User: The target is the (S)-ureidoglycine aminohydrolase cupin domain-containing protein from Hyphomicrobiales.

Target sequence: MTGIVRIDTSPLDRVADPIDPAKVLAGAPVTGTRPATEDDARGFYTGVWESAPGTWSVDYAEDELCVILVGRLRLTSEAGHAEEFSAGQSFVIPRGFRGTWETIEPVRKIYAILTA

Starting minibinder: NNPDEIGVSKLVLYKLRKQVRESESLAFIEYLYEDYHAQYKAAKAEGKRIPKKYLDLLKDLIEAYFRVKKKKEAEQ

Computed backbone of the complex, before any changes:
């Protein structure tokens, strides 16, 4: 039985992936990803992601569950509604969300993404 | 992990292709192309399989480069 996939939540070795400068609003944010599940057929992806401080625009074409392990972030919608999240909190970003992501303190999160 | 295939996350490929198609930054596009093309060449030299979606990313990068370069030239 192929089966259960462990999610390694330890700190990432590399957090250096750039974000398109045209989307960056503040700081010099970089990110990193350690994938766990990657099921293209079902459009289901899980893993661990980290982000250095910075703010950038986002436009979600996918639903995403975020479980914050470390750090602090703020999500702000195009309408200006803002919410902060920190370690121990979880939320869902629904597809169609447009706004900004701000990493206030370096973030590590578990993600689950549904593209289908 | 498949050691016979180039080691890149499927989610990362998906997200990069979206960013590349939307990008207006030649520097970002060039950086990504140089990085992913170098990884492609290394993987080919090792006899590793290259998924179609990886090749699609490289194609998207080339197309985006010329799209943005042509646009910037027209703005001058």
């Amino acid at each position: 039985m192929t089966g259960i996939v462990r999610i390694d939540t330890s700190p990432l070795d590399r957090v250096a992936d750039p974000i398109d400068p045209a989307k960056v609003l503040a700081g010099a944010p970089v990110t990193g990803t350690r994938p766990a599940t990657e099921d293209d057929a079902r459009g289901f992806y899980t893993g661990v992601w980290e982000s250095a401080p910075g703010t950038w625009s986002v436009d979600y074409a996918e639903d995403e569950l975020c479980v914050i392990l470390v750090g602090r972030l703020r999500l702000t919608s195009e309408a200006g509604h803002a919410e902060e999240f920190s370690a121990g909190q979880s939320f869902v970003i629904p597809r169609g969300f447009r706004g900004t992501w701000e990493t206030i303190e370096p973030v590590r999160k578990i993600y689950a993404i549904l593209t289908a | 992990n498949n050691p016979d295939e180039i080691g890149v996350s499927k989610l990362v490929l998906y997200k990069l292709r979206k960013q590349v198609r939307e990008s207006e930054s030649l520097a970002f596009i060039e950086y990504l192309y140089e990085d992913y093309h170098a990884q492609y060449k290394a993987a080919k030299a090792e006899g590793k399989r290259i998924p179609k979606k990886y090749l699609d990313l490289l194609k998207d990068l080339i197309e985006a480069y010329f799209r943005v370069k042509k646009k910037k030239e027209a703005e001058q």

Reply: All structures and binding effects here are computed estimates that experiments would need to confirm.

User: Binder K10 lies against target E38 and D40, with a backbone hydrogen bond to E38, and binder F28 covers target P18 through P21. Would K10S+F28E change binding?

Reply: Yes, predicted binding is far weaker, with no reliable pose. Putting a charge against proline and isoleucine, beside the target's acidic D20, is a plausible cause, though neither substitution is isolated.

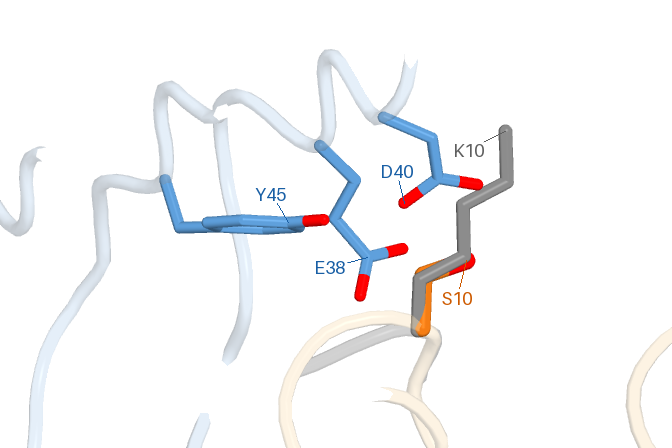
K10S near target E38, D40 and Y45, with the old side chain gray, the new one orange and target residues blue. Here and below, any dashes link polar atoms that lie close in one sampled model; only those that persist from model to model count as bonds in the text.

User: Binder K15 grazes target I113, and binder S23 hydrogen-bonds to target D20. Does K15I+S23R reduce the hold?

Reply: Yes, the predicted hold drops sharply, and the binder's placement is uncertain. Arginine may be too long to replace serine despite its favorable charge, but K15I could also be responsible.

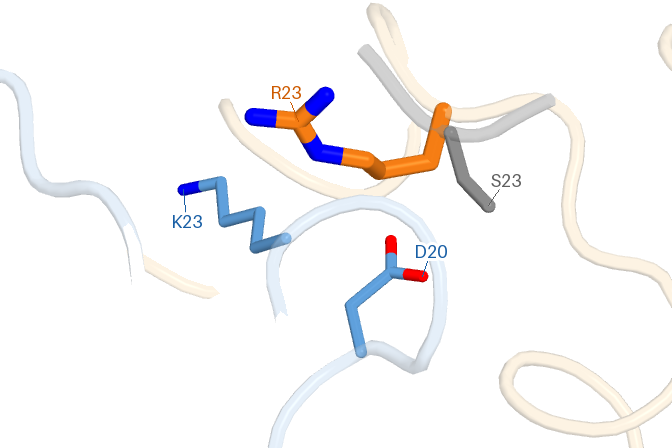
S23R near target D20 and K23.

User: Binder S9 rests on target P35 and hydrogen-bonds to target E38, while binder E24 brushes target D20. Would S9T+E24W mature affinity?

Reply: No, computed affinity erodes severely. No dependable pose emerges, so contacts cannot explain the loss.

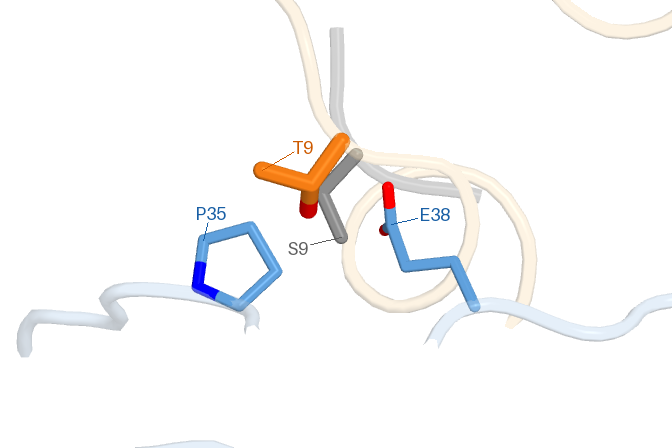
S9T near target P35 and E38.

User: Binder S25 lightly touches target D20 and P21. Is S9T+S25D, which again replaces the serine bonded to target E38, tolerated?

Reply: No, much of the predicted affinity is lost, again without a trustworthy pose. Aspartate may repel target D20, while the shared S9T hints that a branched side chain fits poorly.

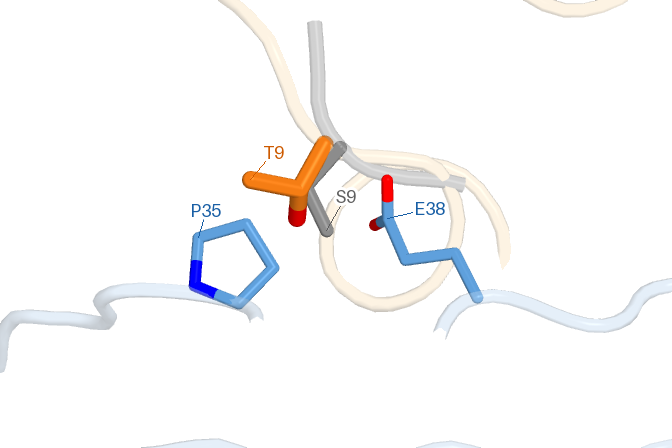
S9T beside target P35 and E38.

User: Binder Y14 hydrogen-bonds to target E62 and lies against both it and T115. Would Y14F compromise the hold?

Reply: Yes, the modelled hold weakens. Phenylalanine lacks the bonding hydroxyl and also loses the packing, only skimming target E62. This position probably needs substantial contact with that patch.

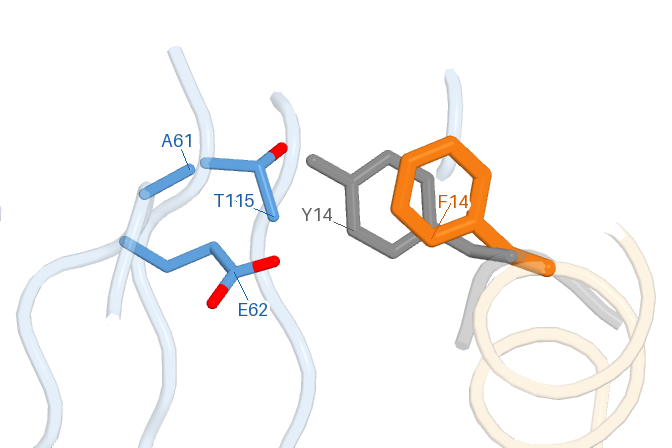
Y14F near target A61, E62 and T115.

User: Binder L11 nestles against target Y45, Y111 and I113, its backbone bonded to target E38. Would L11E bind any differently?

Reply: Yes, far more weakly in the prediction, with no credible pose. Burying a carboxylate among those aromatic and aliphatic side chains is probably costly.

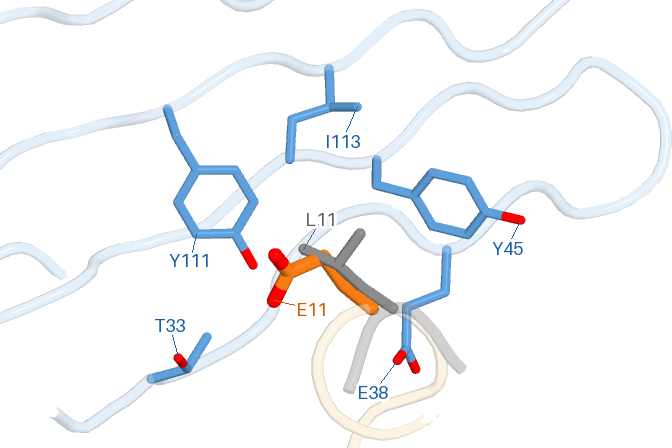
L11E among target T33, E38, Y45, Y111 and I113.

User: Binder Y14 contacts target E62 and T115, and binder K18 hydrogen-bonds to the backbone of target D59. Does Y14A+K18W reduce the hold?

Reply: Yes, the predicted hold is reduced, and the pose is unresolved. Losing the tyrosine ring, the lysine's bond or both could account for it.

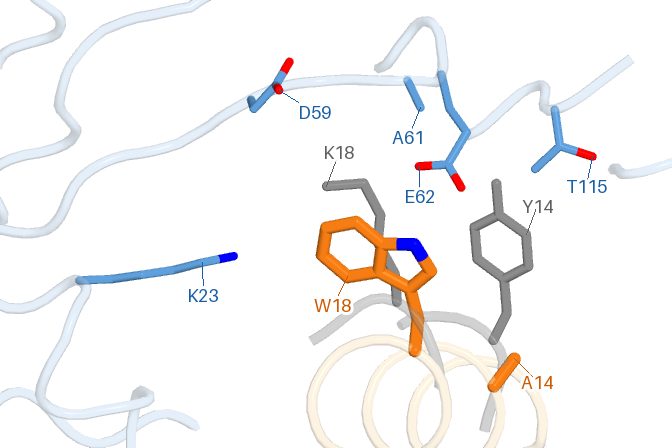
Y14A+K18W near target K23, D59, A61, E62 and T115.

User: Binder F28 lies across target P18, I19, D20 and P21. Would F28W count as affinity-maturing?

Reply: Yes, predicted affinity improves, and this mutant becomes the incumbent. Tryptophan covers the same loop residues, probably offering them more ring surface. The gain comes although binder V12, E22 and S23 lose their respective interactions with target T33, K23 and D20.

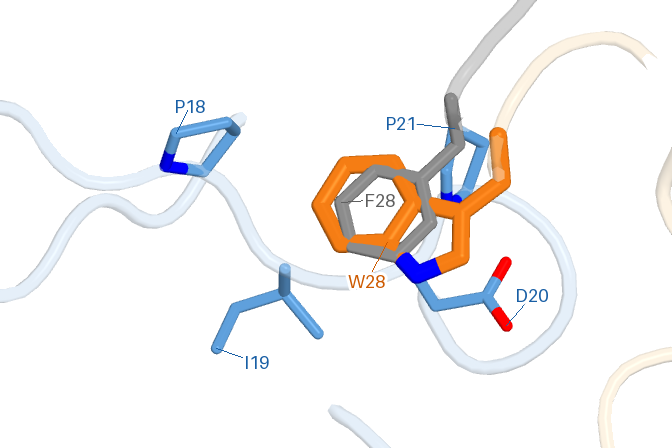
F28W against target P18, I19, D20 and P21.

User: Binder Y31 leans on target P18. Is Y31L tolerated in the incumbent?

Reply: No, computed affinity falls. Leucine makes no lasting contact, and binder W28 loses its packing against target P18 and I19, so tyrosine may help seat the loop. Binder K18 and S23 regain their hydrogen bonds without making up the difference.

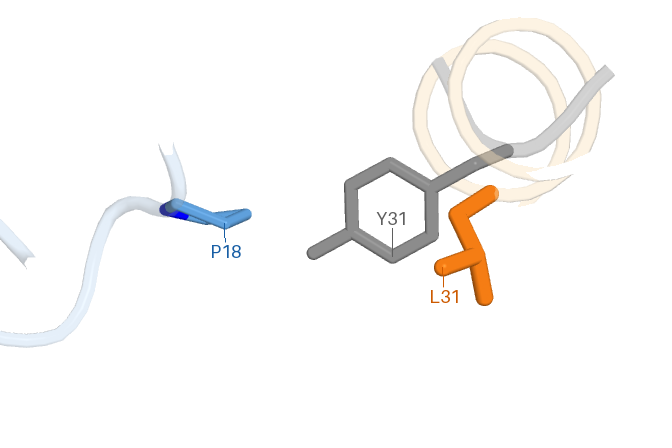
Y31L near target P18.

User: Binder S9 engages target P35 and E38, and binder L11 sits against target Y45, Y111 and I113. Would S9R+L11K compromise the hold?

Reply: Yes, severely, according to the prediction, which finds no convincing pose. The hydrophobic patch probably suits lysine no better than glutamate, although the bulky arginine may contribute.

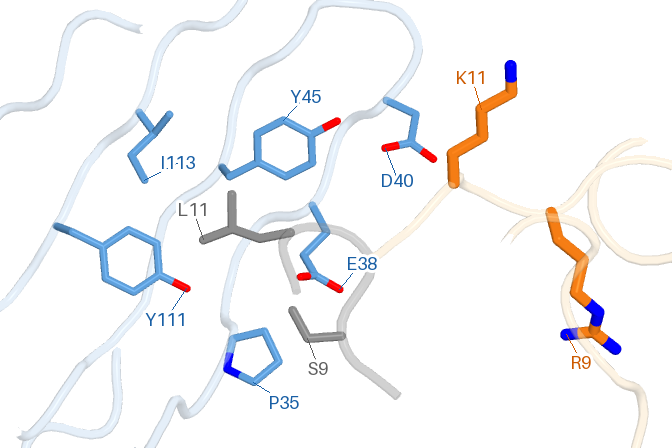
S9R+L11K laid onto the earlier design's pose, with target P35, E38, D40, Y45, Y111 and I113.

User: In the incumbent, K18 just reaches target A61 and E62, while K53 packs against target D40 and forms a salt bridge with it. Would K18S+K53Y bind differently?

Reply: Yes, it is expected to bind far more weakly. Neither replacement keeps a stable contact. Removing two positive charges facing an acidic surface is a likely reason.

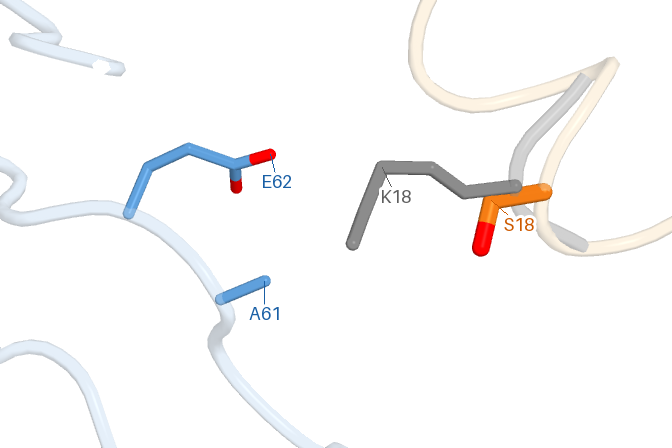
K18S near target A61 and E62.

User: Binder Y14 meets target E62 and T115, and binder Y31 meets target P18. Does Y14A+Y31R loosen the hold?

Reply: Yes, the modelled hold loosens. Arginine still lies on target P18, but alanine loses contact and the binder shifts. Despite some gains elsewhere, binder K10 stops packing against target D40, and binder L11 against target I113. The missing ring at position 14 may be the main cost.

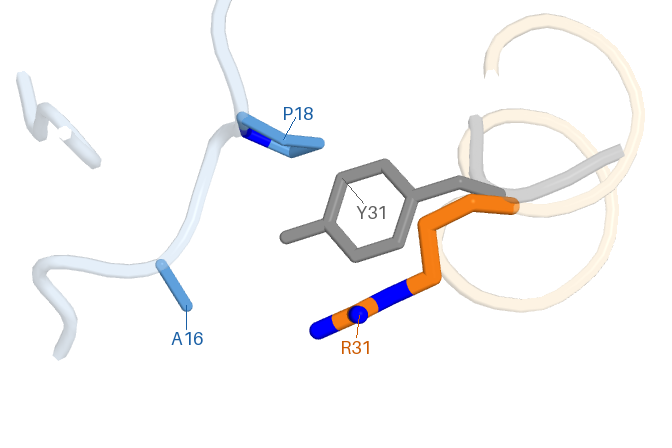
Y31R near target A16 and P18, with the old binder laid onto the new pose.

User: Would S9V alone, replacing the serine that touches target P35 and bonds to E38, mature affinity?

Reply: No, predicted affinity erodes greatly. Valine only grazes target T33, and the binder moves, pulling its K10 off target E38 and D40. New contacts, including a salt bridge from binder K15 to target E64, do not compensate. Together with the threonine mutants, this suggests that both serine's hydroxyl and its small size matter.

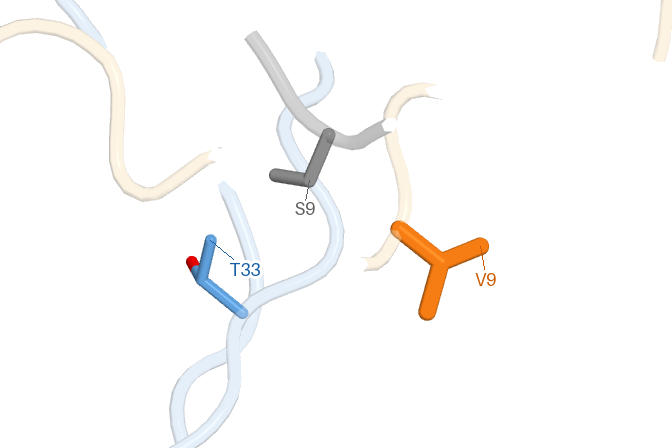
S9V near target T33, with the old binder laid onto the new pose.

User: Is L11N tolerated, given the leucine's contacts with target Y45, Y111 and I113?

Reply: No, the computed loss is large, and no pose is well supported. Asparagine is neutral, so the patch seems to need a nonpolar partner, beyond a mere absence of charge.

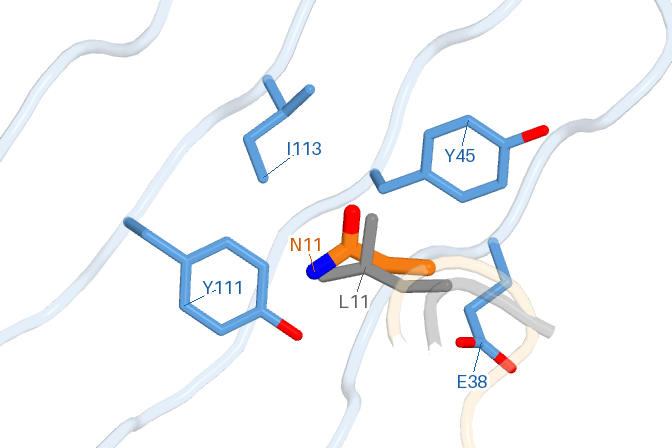
L11N among target E38, Y45, Y111 and I113.

User: Binder V12 brushes target T33, and binder Y14 engages target E62 and T115. Would V12A+Y14Q compromise the hold?

Reply: Yes, the predicted hold is much weaker. Alanine has no persistent contact, glutamine merely skims target Y45, and binder L11 loses its packing against target Y111. A flexible amide probably cannot replace the ring, though V12A may share the blame.

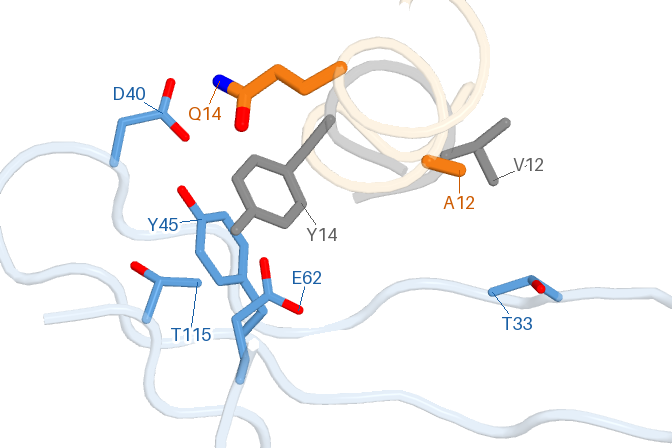
V12A+Y14Q near target T33, D40, Y45, E62 and T115.

User: Binder K41 has no regular contact with the target. Would K41E alter binding?

Reply: No, predicted binding is essentially the same, and the incumbent stays. Glutamate also makes no steady contact, which probably explains why reversing the charge matters so little.

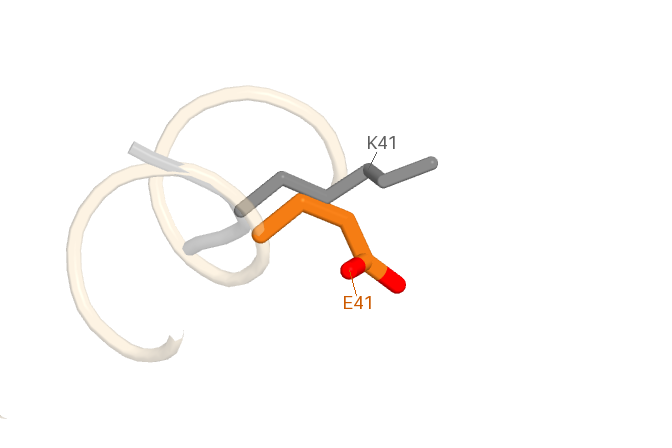
K41E, with no target residue close enough to draw.

User: Binder K10 contacts target E38 and D40, while binder Y14 bonds to target E62 and rests on T115. Does K10S+Y14W reduce the hold?

Reply: No, the predicted hold becomes firmer, making this the incumbent. Serine keeps the backbone bond and packing with target E38 and adds a hydrogen bond to target D40. Tryptophan covers target E62 and T115 without tyrosine's hydrogen bond, suggesting that enough packing can serve instead. Binder K18 gains contacts with target A61 and the D59 backbone, although binder E22 comes close to that aspartate's like charge. Neither substitution can take sole credit, but F28E now looks the likelier culprit in K10S+F28E.

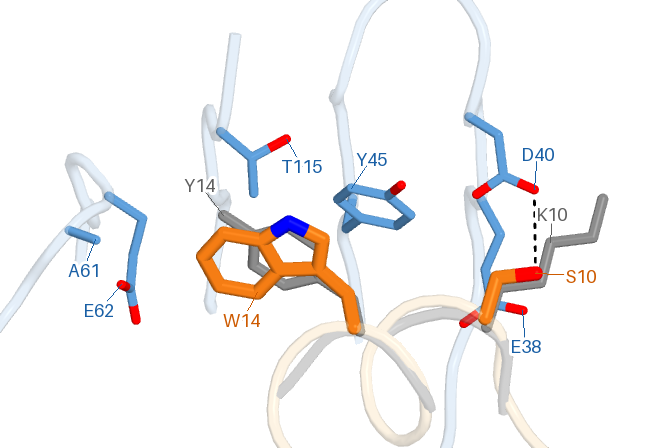
K10S+Y14W near target E38, D40, Y45, A61, E62 and T115.

User: Binder V12 grazes target T33, and binder K53 pairs with target D40. Would V12I+K53L mature affinity?

Reply: No, modelled affinity erodes. Isoleucine's contact remains marginal, leucine loses the salt bridge, and binder S10 stops packing against target E38. As with K53Y, the missing positive charge is a plausible cause, though never isolated.

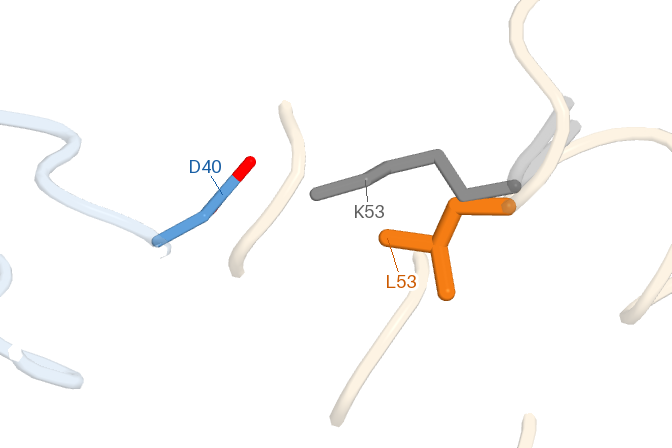
K53L near target D40.

User: Binder S25 hardly reaches target D20, and binder K53 makes that salt bridge to target D40. Is S25N+K53R tolerated?

Reply: Yes, predicted affinity even improves, and this mutant becomes the incumbent. Asparagine hydrogen-bonds to target D20, while arginine keeps the salt bridge and adds a hydrogen bond to target Y45. Longer reach may help at either position. Contacts with target P18 also change hands: binder L16 packs against it and binder Q19 bonds to its backbone, while binder W28 and Y31 lose their packing there.

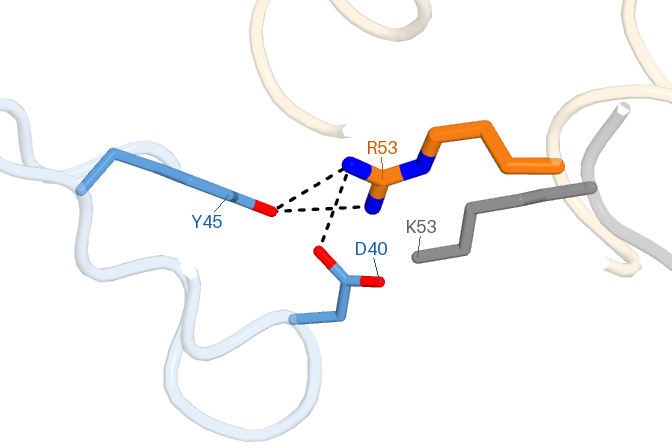
K53R near target D40 and Y45.

User: Which design is best overall?

Reply: The incumbent, carrying K10S+Y14W+S25N+F28W+K53R. It is predicted to bind far better than the starting design, with a confidently modelled interface.

Final sequence: NNPDEIGVSSLVLWKLRKQVRESENLAWIEYLYEDYHAQYKAAKAEGKRIPKRYLDLLKDLIEAYFRVKKKKEAEQ

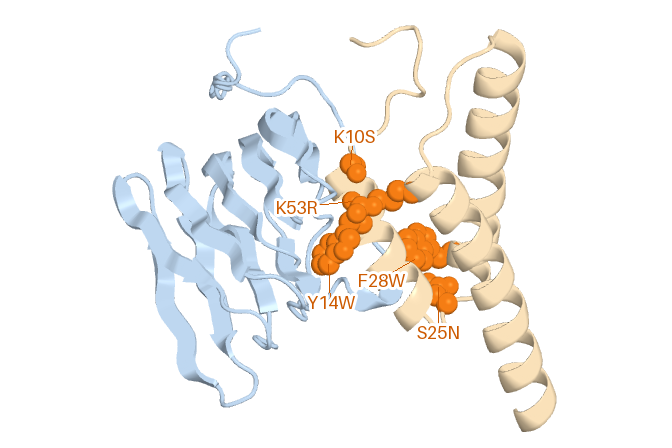
The whole final complex, with the target pale blue, the binder pale orange and side chains that differ from the start as orange spheres.

User: What does this target want from a binder?

Reply: The predictions favor a hydrophobic anchor with small polar neighbors at the start of the binder's first helix. Leucine at position 11 meets target Y45, Y111 and I113, serine at 9 and the backbone at 10 and 11 bond to target E38, and serine at 10 can bond to target D40.

They also favor broad aromatic side chains: tryptophan at 14 against target A61, E62 and T115, and tryptophan at 28 against the target loop around I19 to P21. Tyrosine is preferred to leucine at 31, though its direct packing is gone in the final model.

Around these, hydrogen-bond donors and positive charges suit the acidic surface: serine at 23 and asparagine at 25 for target D20, lysine at 18 for the backbone of target D59, and arginine at 53 for target D40 and Y45.

The predictions argue against polar or charged residues at 11, branched or bulky ones at 9, and replacements at 14 that give up packing. Less certainly, since the evidence comes from paired substitutions, they disfavor acidic residues at 25 or 28, near target D20, and losing the positive charge at 53.